# Antibody recognition of a Catenuloplanes anti-anti-sigma factor

An aspartate at the end of a helix is the most distinctive residue of this site on the anti-anti-sigma factor from Catenuloplanes. It places a negative charge between a hydrophobic patch and a proline-bearing loop. The binder is an antibody Fv.

Target sequence: MKSEDGEGTIRLSISGDVDNDVAPALTDIIANAADQPGTGPIVVDLDRVSALTAAGIRALLEGRAAAERCDRPYRIVNVHDETAGHALRVSGLADIAEPVTVVHQRR

Starting design: VH: EVKLHQSGAELVNPGASVKISCKAPGYNILYLSIEWVKQRPGHGLEWIGEISPFFDLINYNEKFKDKATFTADTSSNTAYMQLSSLTSDDSAVYYCAKRVEYYWGQGTTVTVSS VL: DIELTQSPSSMYASLGERVTITCKASQDIKNWLNWFQQKPGKSPKTLIYHTNNLADGVPSRFSGSGSGQDYSLIISSLEFEDMGIYYCLQSNSYPFTFGGGTKLELK

Modelled complex:
């Protein structure tokens, strides 16, 4: 989706399964975001991602490369271990992948 | 070389409208930014504007704001530019291009007759 | 609007010569400068995007450099197929704007 903080940050909220059918679109969206005017970070939000396949990981890696070519910081946020966390750790994206924050409410 | 595909040449009367189409084979237009550019002999290249459907953004050059209207039809995977109230100054070649890397269409020649 | 001033407006060069074309912006465009080549009767062709990224299929004799307001396109060794008109485009601020073009002719 669109930037939320007004400093040129572009936040892309992804939902559902990121598989072979969707991965090319994800690559294109991240590249398009990186090429928008501005110098703020590209933030890929995986909070609502149901599954992240090898094709999805490649799309995220290509997205990192696109952001780097445009001198934009690149972050992956709200990573759930059960859907994406393990795959991101073994793919070389662990250093920029931020897990979802669990908030424990008192009874 | 992958190129965008534009609709064919148009010969139109003054005051009429034309609608130029732009397709990007192998891509879903929803996820692209499509640029529109005008070229008249002796005037170089002029940026008309941009449509970015996924971000719900349309940016017009103020010079063309009352002349050009952009749309994107995701069901037909086609971007459009409509030019209205045509005059001889609108006779030109019109290009679409997609970011990233600015892959260009073949151009659409619009000729406004007198 | 950001004005781009290309220099020279036209030039003659010999095969094998190093050619430099410049593009000066009226304000900082933060490396959002793109280069295109156009031959008579043809669509523009992208050479360089975001200052120094070589587009797919473009020969390595082409390169780009610059920052701030000052940008250059370099052809390290001119070849016959390099004749044409060269344009810069800034994509930092709306409206995007083109330079006036540089016509490159064989001497």
């Amino acid at each position: 989706m669109k930037s939320e903080d007004g400093e040129g940050t572009i936040r892309l909220s992804i939902s559902g399964d990121v598989d072979n059918d969707v991965a090319p679109a994800l690559t294109d969206i991240i590249a398009n975001a990186a090429d928008q005017p501005g110098t703020g970070p590209i933030v890929v939000d995986l909070d609502r991602v149901s599954a992240l396949t090898a094709a999805g990981i490649r799309a995220l890696l290509e997205g990192r490369a696109a952001a780097e070519r445009c001198d934009r910081p690149y972050r992956i946020v709200n990573v759930h271990d059960e859907t994406a966390g393990h795959a991101l750790r073994v793919s070389g994206l662990a250093d920029i992948a931020e897990p979802v924050t669990v908030v424990h409410q008192r009874r | 070389e992958v190129k965008l595909h534009q609709s064919g040449a148009e010969l139109v009367n003054p005051g009429a409208s034309v609608k130029i189409s732009c397709k990007a084979p192998g891509y879903n237009i929803l996820y692209l930014s499509i640029e529109w550019v005008k070229q008249r002999p002796g005037h170089g290249l002029e940026w008309i504007g941009e449509i970015s459907p996924f971000f719900d953004l349309i940016n017009y050059n103020e010079k063309f704001k009352d002349k050009a209207t952009f749309t994107a039809d995701t069901s037909s995977n086609t971007a459009y530019m409509q030019l209205s109230s045509l005059t001889s100054d609108d006779s030109a070649v019109y290009y679409c291009a997609k970011r990233v890397e600015y892959y260009w269409g073949q151009g659409t020649t619009v000729t406004v007759s007198s | 609007d950001i004005e781009l001033t290309q220099s020279p407006s036209s030039m003659y060069a010999s095969l094998g010569e190093r050619v430099t074309i410049t593009c000066k912006a009226s304000q900082d465009i933060k490396n959002w400068l793109n280069w295109f080549q156009q031959k008579p009767g043809k669509s523009p062709k992208t050479l360089i995007y975001h200052t120094n990224n070589l587009a797919d299929g473009v020969p390595s004799r082409f390169s780009g450099s610059g920052s701030g307001q000052d940008y250059s396109l370099i052809i390290s060794s001119l070849e016959f197929e390099d004749m044409g008109i060269y344009y810069c485009l800034q994509s930092n601020s709306y409206p995007f704007t083109f330079g006036g073009g540089t016509k490159l002719e064989l001497k």

All structures and changes in binding described here are computed predictions, not laboratory measurements. Residues are numbered sequentially along each chain, without an antibody numbering scheme. Binder residues are marked heavy or light, and unmarked residue numbers belong to the target.

In the starting model, the aspartate, D35, forms a salt bridge with heavy R99. Aromatic residues of the heavy chain cover L12, A25, I29 and A33, while the light chain meets the P37 loop and the stretch from R69 to D71. Each trial mutates the current lead, initially the starting design, and is compared with it.

Trial 1. Heavy Y27->V / light F96->I replaces two rings with branched aliphatic side chains. The tyrosine only grazes D28, whereas the phenylalanine rests on P37. The pair is predicted to be harmful and is discarded. No reliable pose emerges, but proline packs well against aromatic faces, so the loss of the ring beside P37 is a plausible cause.

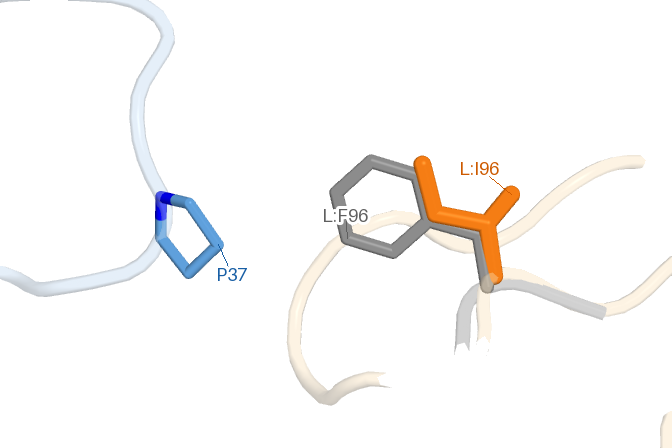
Light F96->I is shown beside target P37, with the old side chain in gray, the new one in orange and the target in blue. In every panel, a dashed line is a polar contact in that particular model; some don't hold up in repeat predictions, and the text doesn't count them.

Trial 2. Heavy S33->Y / light W32->N alters a serine that hydrogen-bonds to N32 and Q36, and a tryptophan that lies against D35, Q36 and C70 and bonds to the G38 backbone. The variant is predicted to bind worse and cannot be placed with confidence. Tyrosine may crowd the helix, or asparagine may be too short to replace the tryptophan.

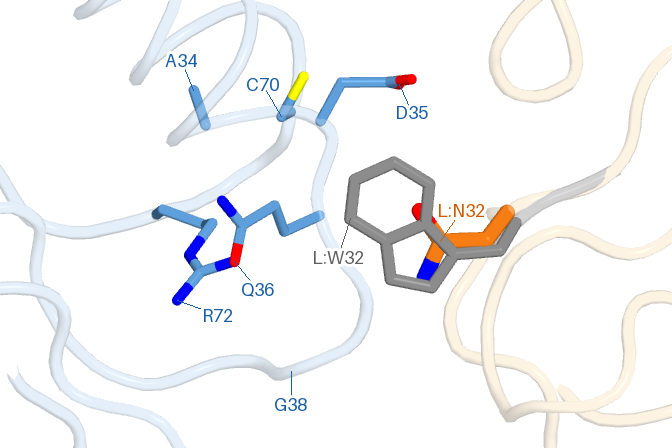
Light W32->N is shown with target A34, D35, Q36, G38, C70 and R72.

Trial 3. Heavy Y31->G / heavy S33->N falls within CDR-H1, where the tyrosine covers A25 and I29 and bonds through its backbone to N32, and the serine engages N32 and Q36. Worse binding is predicted, with no dependable structure. Glycine removes hydrophobic cover and may loosen the loop, although the larger asparagine could also be responsible.

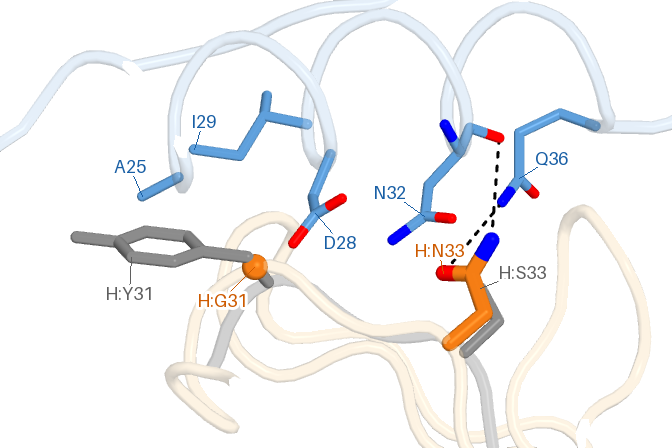
Heavy Y31->G / heavy S33->N appears with target A25, D28, I29, N32 and Q36.

Trial 4. Heavy L57->Q / light S91->Y changes two peripheral residues, the leucine brushing K2 and Q36 and the serine brushing P37. The pair is predicted to be harmless but brings no advantage, so it is not kept. The tyrosine packs against D35 and hydrogen-bonds to it, while the glutamine finds no stable partner. Losses elsewhere, including heavy F55 against L12 and the bond from light H50 to D71, may offset the gain.

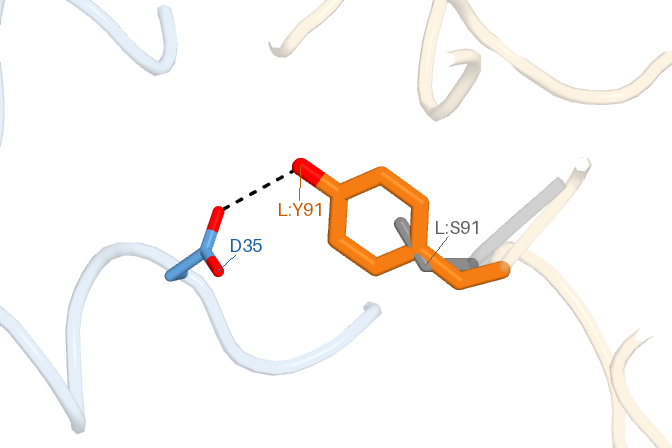
Light S91->Y is drawn next to target D35.

Trial 5. Heavy F55->Y / light F96->I adds a hydroxyl to the ring on L12 and A33 and removes a ring from P37. The combination is predicted to be harmful, and its pose is uncertain. Light F96->I recurs from trial 1, which casts suspicion on it, but burying a hydroxyl in the hydrophobic patch could be costly too.

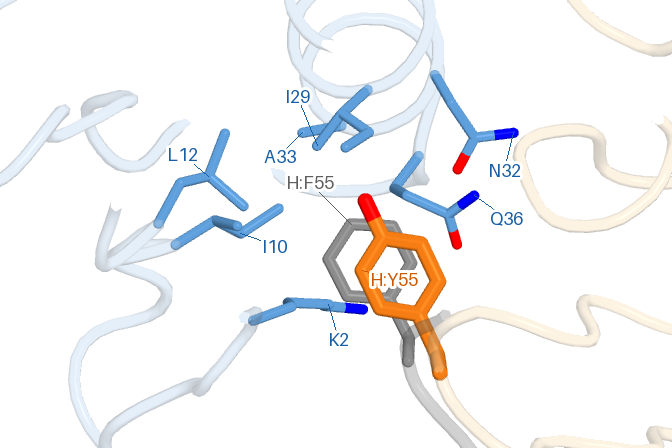
Heavy F55->Y is shown among target K2, I10, L12, I29, N32, A33 and Q36.

Trial 6. Heavy Y31->F / heavy R99->K modifies the ring over A25 and I29 and the arginine that holds both the side chain and backbone of D35. Predicted binding is essentially unchanged, and the current lead stands. Phenylalanine reproduces the tyrosine's contacts, and lysine keeps the salt bridge without the backbone bond. A ring and a positive charge, respectively, appear sufficient.

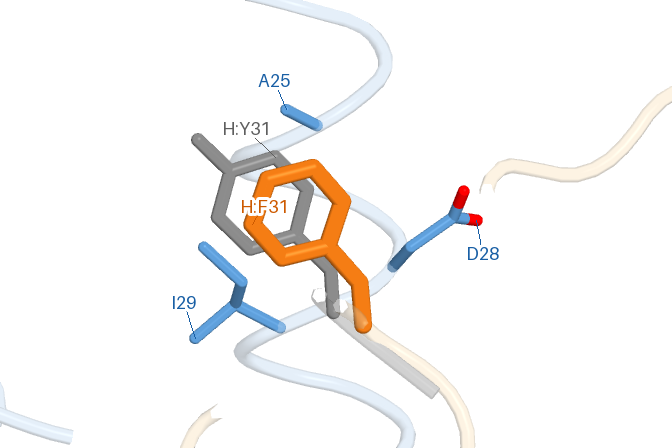
Heavy Y31->F appears beside target A25, D28 and I29.

Trial 7. Heavy F54->Y / light W32->R changes a CDR-H2 ring on I29 and the CDR-L1 tryptophan that meets D35, Q36, G38 and C70. This variant is predicted to bind far better and becomes the current lead. The tyrosine reaches L12 as well as I29, and the arginine hydrogen-bonds to the backbone of A34, D35, Q36 and G38. The carboxyl end of a helix exposes carbonyl oxygens that suit a cation, which may outweigh repulsion from nearby R72. Neither mutation is tested alone, so the credit cannot be divided.

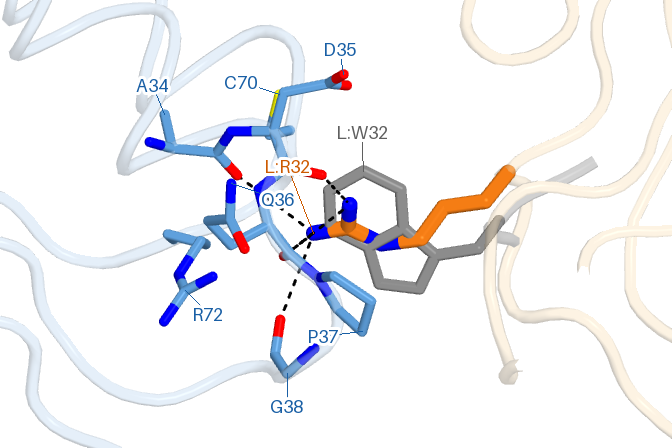
Light W32->R is shown with target A34 to G38, C70 and R72.

Trial 8. Heavy R99->K / light R32->K substitutes lysine for the arginine paired with D35 and the one capping the helix end. The exchange is predicted to be harmless, though without benefit, and both arginines are retained. Heavy K99 preserves the salt bridge, light K32 bonds only to the Q36 backbone, and heavy S33 loses its bonds to N32 and Q36. Charge may therefore matter more than the exact hydrogen-bond network.

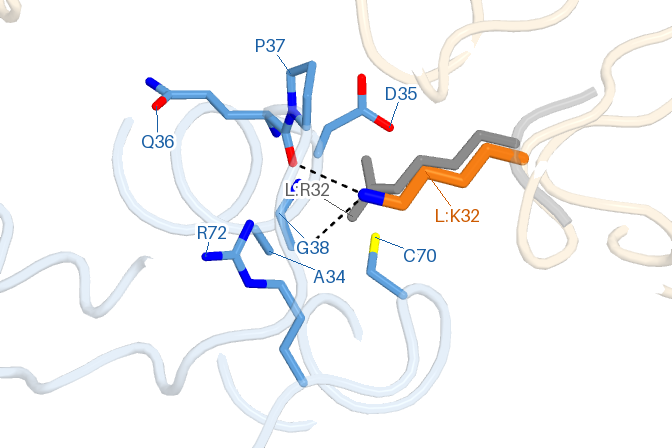
Light R32->K is drawn with target A34 to G38, C70 and R72.

Trial 9. Heavy S33->N / light Y94->T enlarges the serine facing N32 and Q36 and takes a CDR-L3 ring off P37. The variant is predicted to bind far worse and yields no trustworthy pose. Because the serine's bonds seem dispensable in trial 8, crowding by asparagine or exposure of the proline is the likelier explanation.

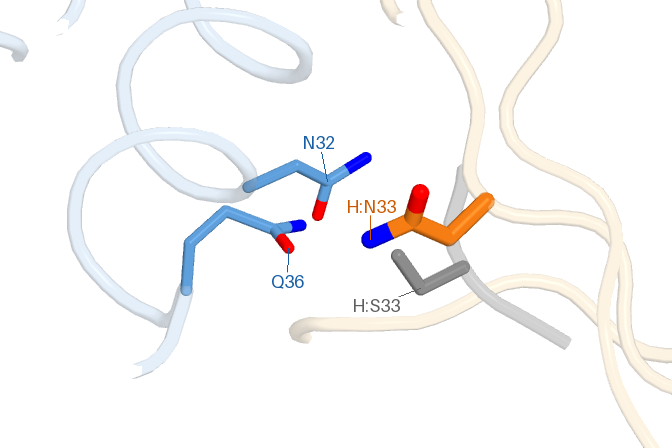
Heavy S33->N appears with target N32 and Q36.

Trial 10. Heavy F55->L / light N31->E replaces a ring now nestled among K2, I10, L12, I29, A33 and Q36, along with an asparagine at the fringe of D71. The pair is predicted to be very harmful. Without a reliable structure the reasons are tentative: leucine may underfill the patch, and glutamate may repel D71.

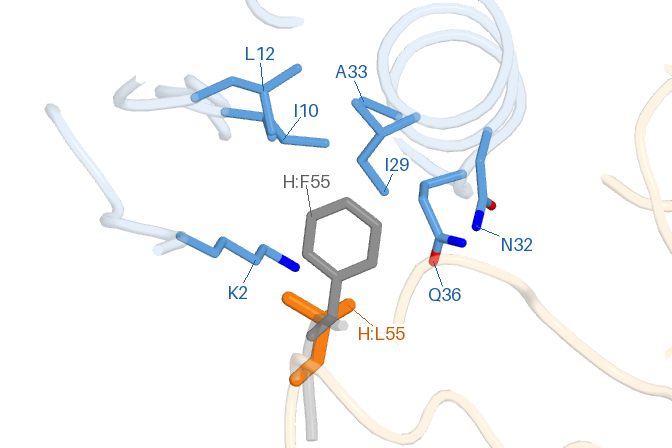
Heavy F55->L is laid onto the earlier design's pose, with target K2, I10, L12, I29, N32, A33 and Q36.

Trial 11. Heavy F55->M / heavy L57->F exchanges the same ring and the nearby leucine that skims Q36. Much worse binding is predicted. Methionine retains only Q36 of the ring's partners, and the new phenylalanine scarcely reaches the target. A flexible hydrophobic chain seems a poor substitute for a broad ring, and an aromatic two positions away does not appear to compensate.

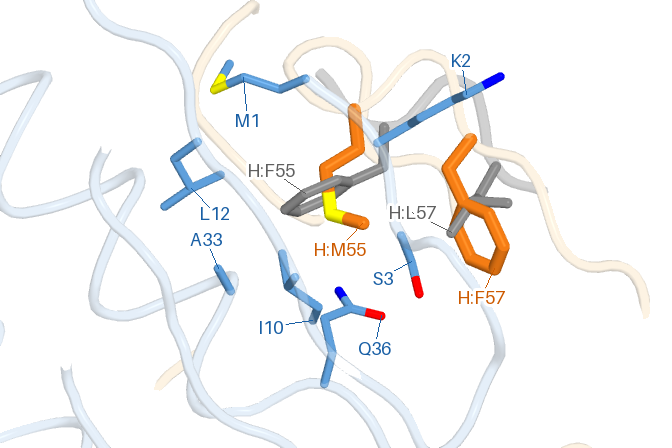
Heavy F55->M / heavy L57->F is shown with target M1, K2, S3, I10, L12, A33 and Q36.

Trial 12. Light Y49->S / light Y94->N shortens a framework tyrosine that packs and hydrogen-bonds with R69, and the tyrosine on P37. The mutations are predicted to be harmful. Neither new residue keeps a lasting contact, and the heavy chain's contacts shift, with heavy Y54 reaching M1 and K2 as heavy F55 leaves Q36. Small polar side chains probably cannot span the gaps that the rings fill.

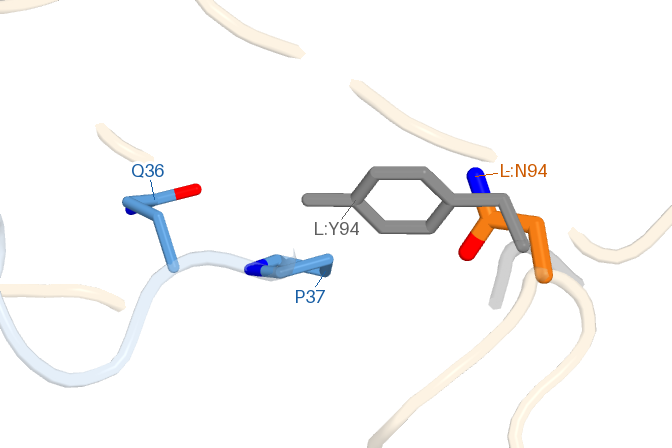
Light Y94->N is drawn beside target Q36 and P37.

Trial 13. Heavy R99->H / light Y94->M changes the salt-bridge partner of D35 and the ring on P37. The design is predicted to bind far worse, and its placement is unresolved. Histidine is short and mostly uncharged at neutral pH, so it probably forfeits the salt bridge, while methionine offers the proline no aromatic face.

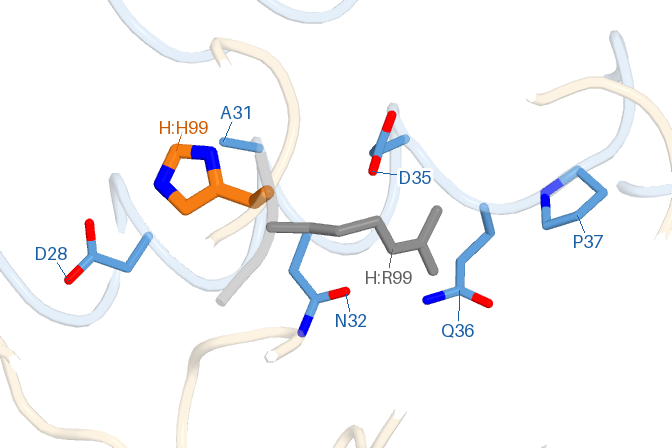
Heavy R99->H appears with target D28, A31, N32, D35, Q36 and P37.

Trial 14. Heavy F55->I / light N53->Y alters the ring in the hydrophobic patch and a CDR-L2 asparagine lying against R69. Together they are predicted to be strongly harmful. Isoleucine touches S3 and Q36 but leaves I10, L12, I29 and A33, whereas the tyrosine maintains contact with R69. The lost hydrophobic packing is the more likely cause.

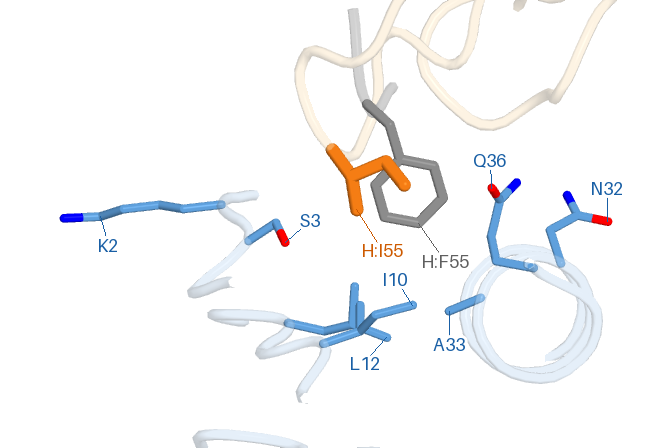
Heavy F55->I is shown among target K2, S3, I10, L12, N32, A33 and Q36.

Trial 15. Heavy L57->Q / light N53->Y changes the leucine at the edge of Q36 and the asparagine on R69. The pair is predicted to be helpful, and the variant becomes the current lead. Glutamine now hydrogen-bonds to Q36, which it does not do in the background of trial 4. The tyrosine lies against R69, although light Y49 loses its bond to that residue. Either the pairing of amides or a broader surface for the arginine could explain the gain, and the result further implicates heavy F55->I in trial 14.

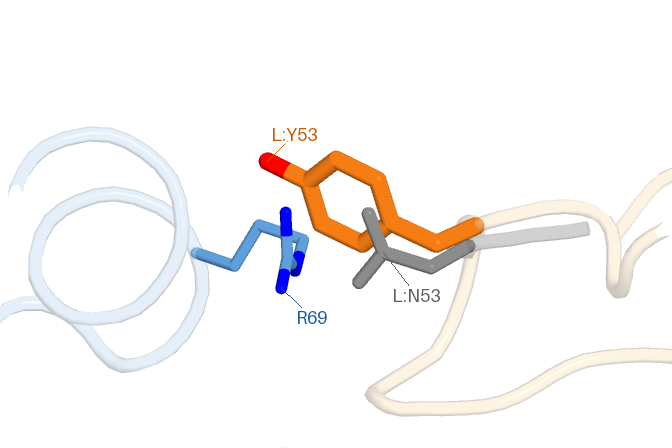
Light N53->Y is drawn next to target R69.

Trial 16. Heavy R99->Y / light Y94->M puts a ring in place of the arginine on D35 and removes the tyrosine from P37. Binding is predicted to be far worse, with no convincing pose. Tyrosine can donate a hydrogen bond but cannot balance the aspartate's charge. The methionine, shared with trial 13, may contribute to both losses.

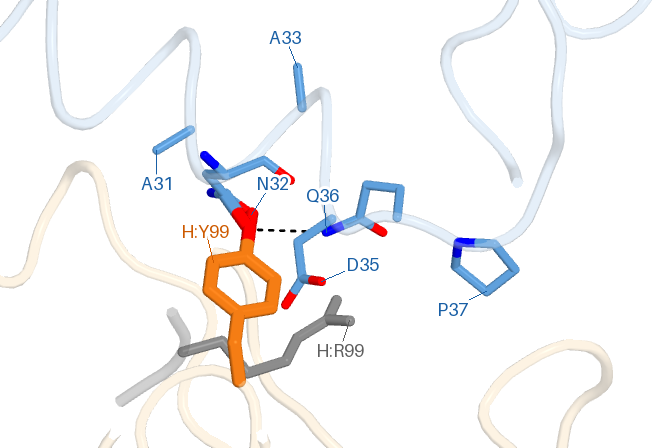
Heavy R99->Y appears with target A31, N32, A33, D35, Q36 and P37.

Trial 17. Heavy F55->Q / heavy Q57->H makes the residue in the hydrophobic patch polar and replaces the glutamine bonded to Q36. The variant is predicted to bind much worse. It adopts a different pose, in which heavy Q55 bonds to the A65 backbone and touches A65 and R69, and heavy H57 also meets R69. The move suggests that CDR-H2 has lost its anchor.

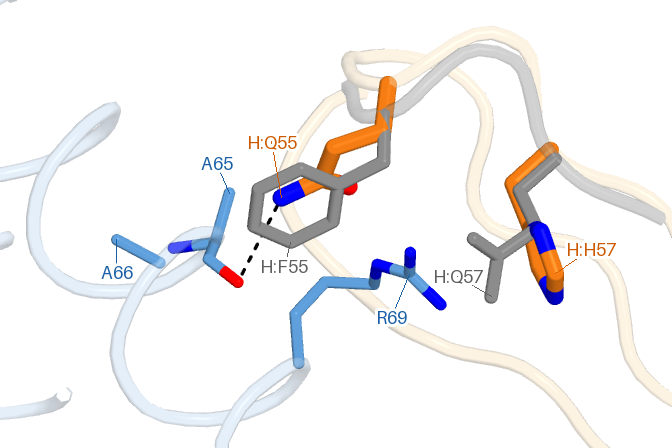
Heavy F55->Q / heavy Q57->H is shown with target A65, A66 and R69, the old binder being laid onto the new pose.

Trial 18. Heavy R99->A / light Y49->Q truncates the arginine on D35 and replaces a tyrosine that now only grazes R69. The combination is predicted to be very harmful and gives no reliable complex. Since the tyrosine's contact is marginal, removal of the salt bridge is the more probable reason.

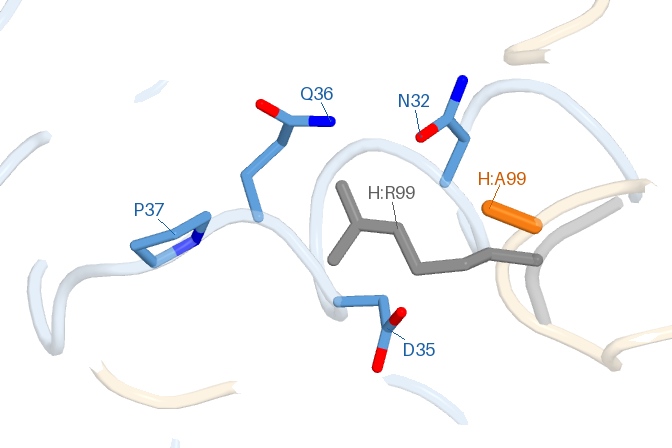
Heavy R99->A is laid onto the earlier design's pose, with target N32, D35, Q36 and P37.

The best design overall is that of trial 15, which carries heavy F54->Y / heavy L57->Q / light W32->R / light N53->Y. It is predicted to bind far better than the starting design, and its interface is modelled with moderate confidence.

Final design: VH: EVKLHQSGAELVNPGASVKISCKAPGYNILYLSIEWVKQRPGHGLEWIGEISPYFDQINYNEKFKDKATFTADTSSNTAYMQLSSLTSDDSAVYYCAKRVEYYWGQGTTVTVSS VL: DIELTQSPSSMYASLGERVTITCKASQDIKNRLNWFQQKPGKSPKTLIYHTNYLADGVPSRFSGSGSGQDYSLIISSLEFEDMGIYYCLQSNSYPFTFGGGTKLELK

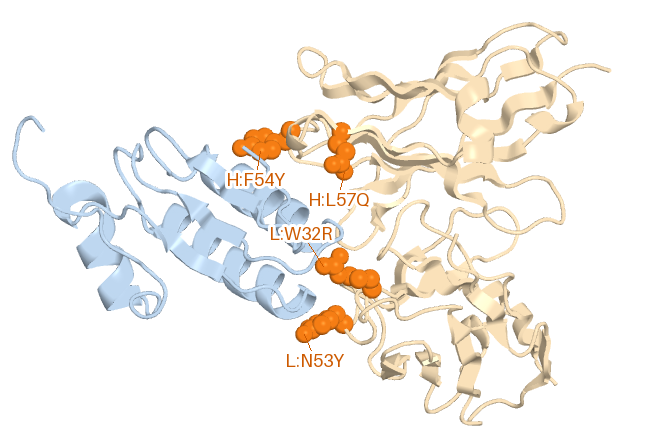
The whole final complex is shown with the target in pale blue, the binder in pale orange and the side chains that differ from the start as orange spheres.

Because every trial pairs two mutations, the preferences of single positions remain inferences. The predictions favor positive charge around the helix end, with arginine or lysine at heavy 99 to pair with D35 and at light 32 to meet the adjacent backbone. On the hydrophobic patch they favor rings: phenylalanine at heavy 55, tyrosine at heavy 54, and either at heavy 31. Light Y94 and light F96 supply aromatic cover for P37, while heavy Q57 and light Y53 are favored together at the rim, against Q36 and R69.

By the same predictions, a binder should avoid an uncharged residue at heavy 99, an aliphatic or polar one at heavy 55, and the loss of either ring beside P37. Heavy 33, which faces N32 and Q36, is best kept as small as serine.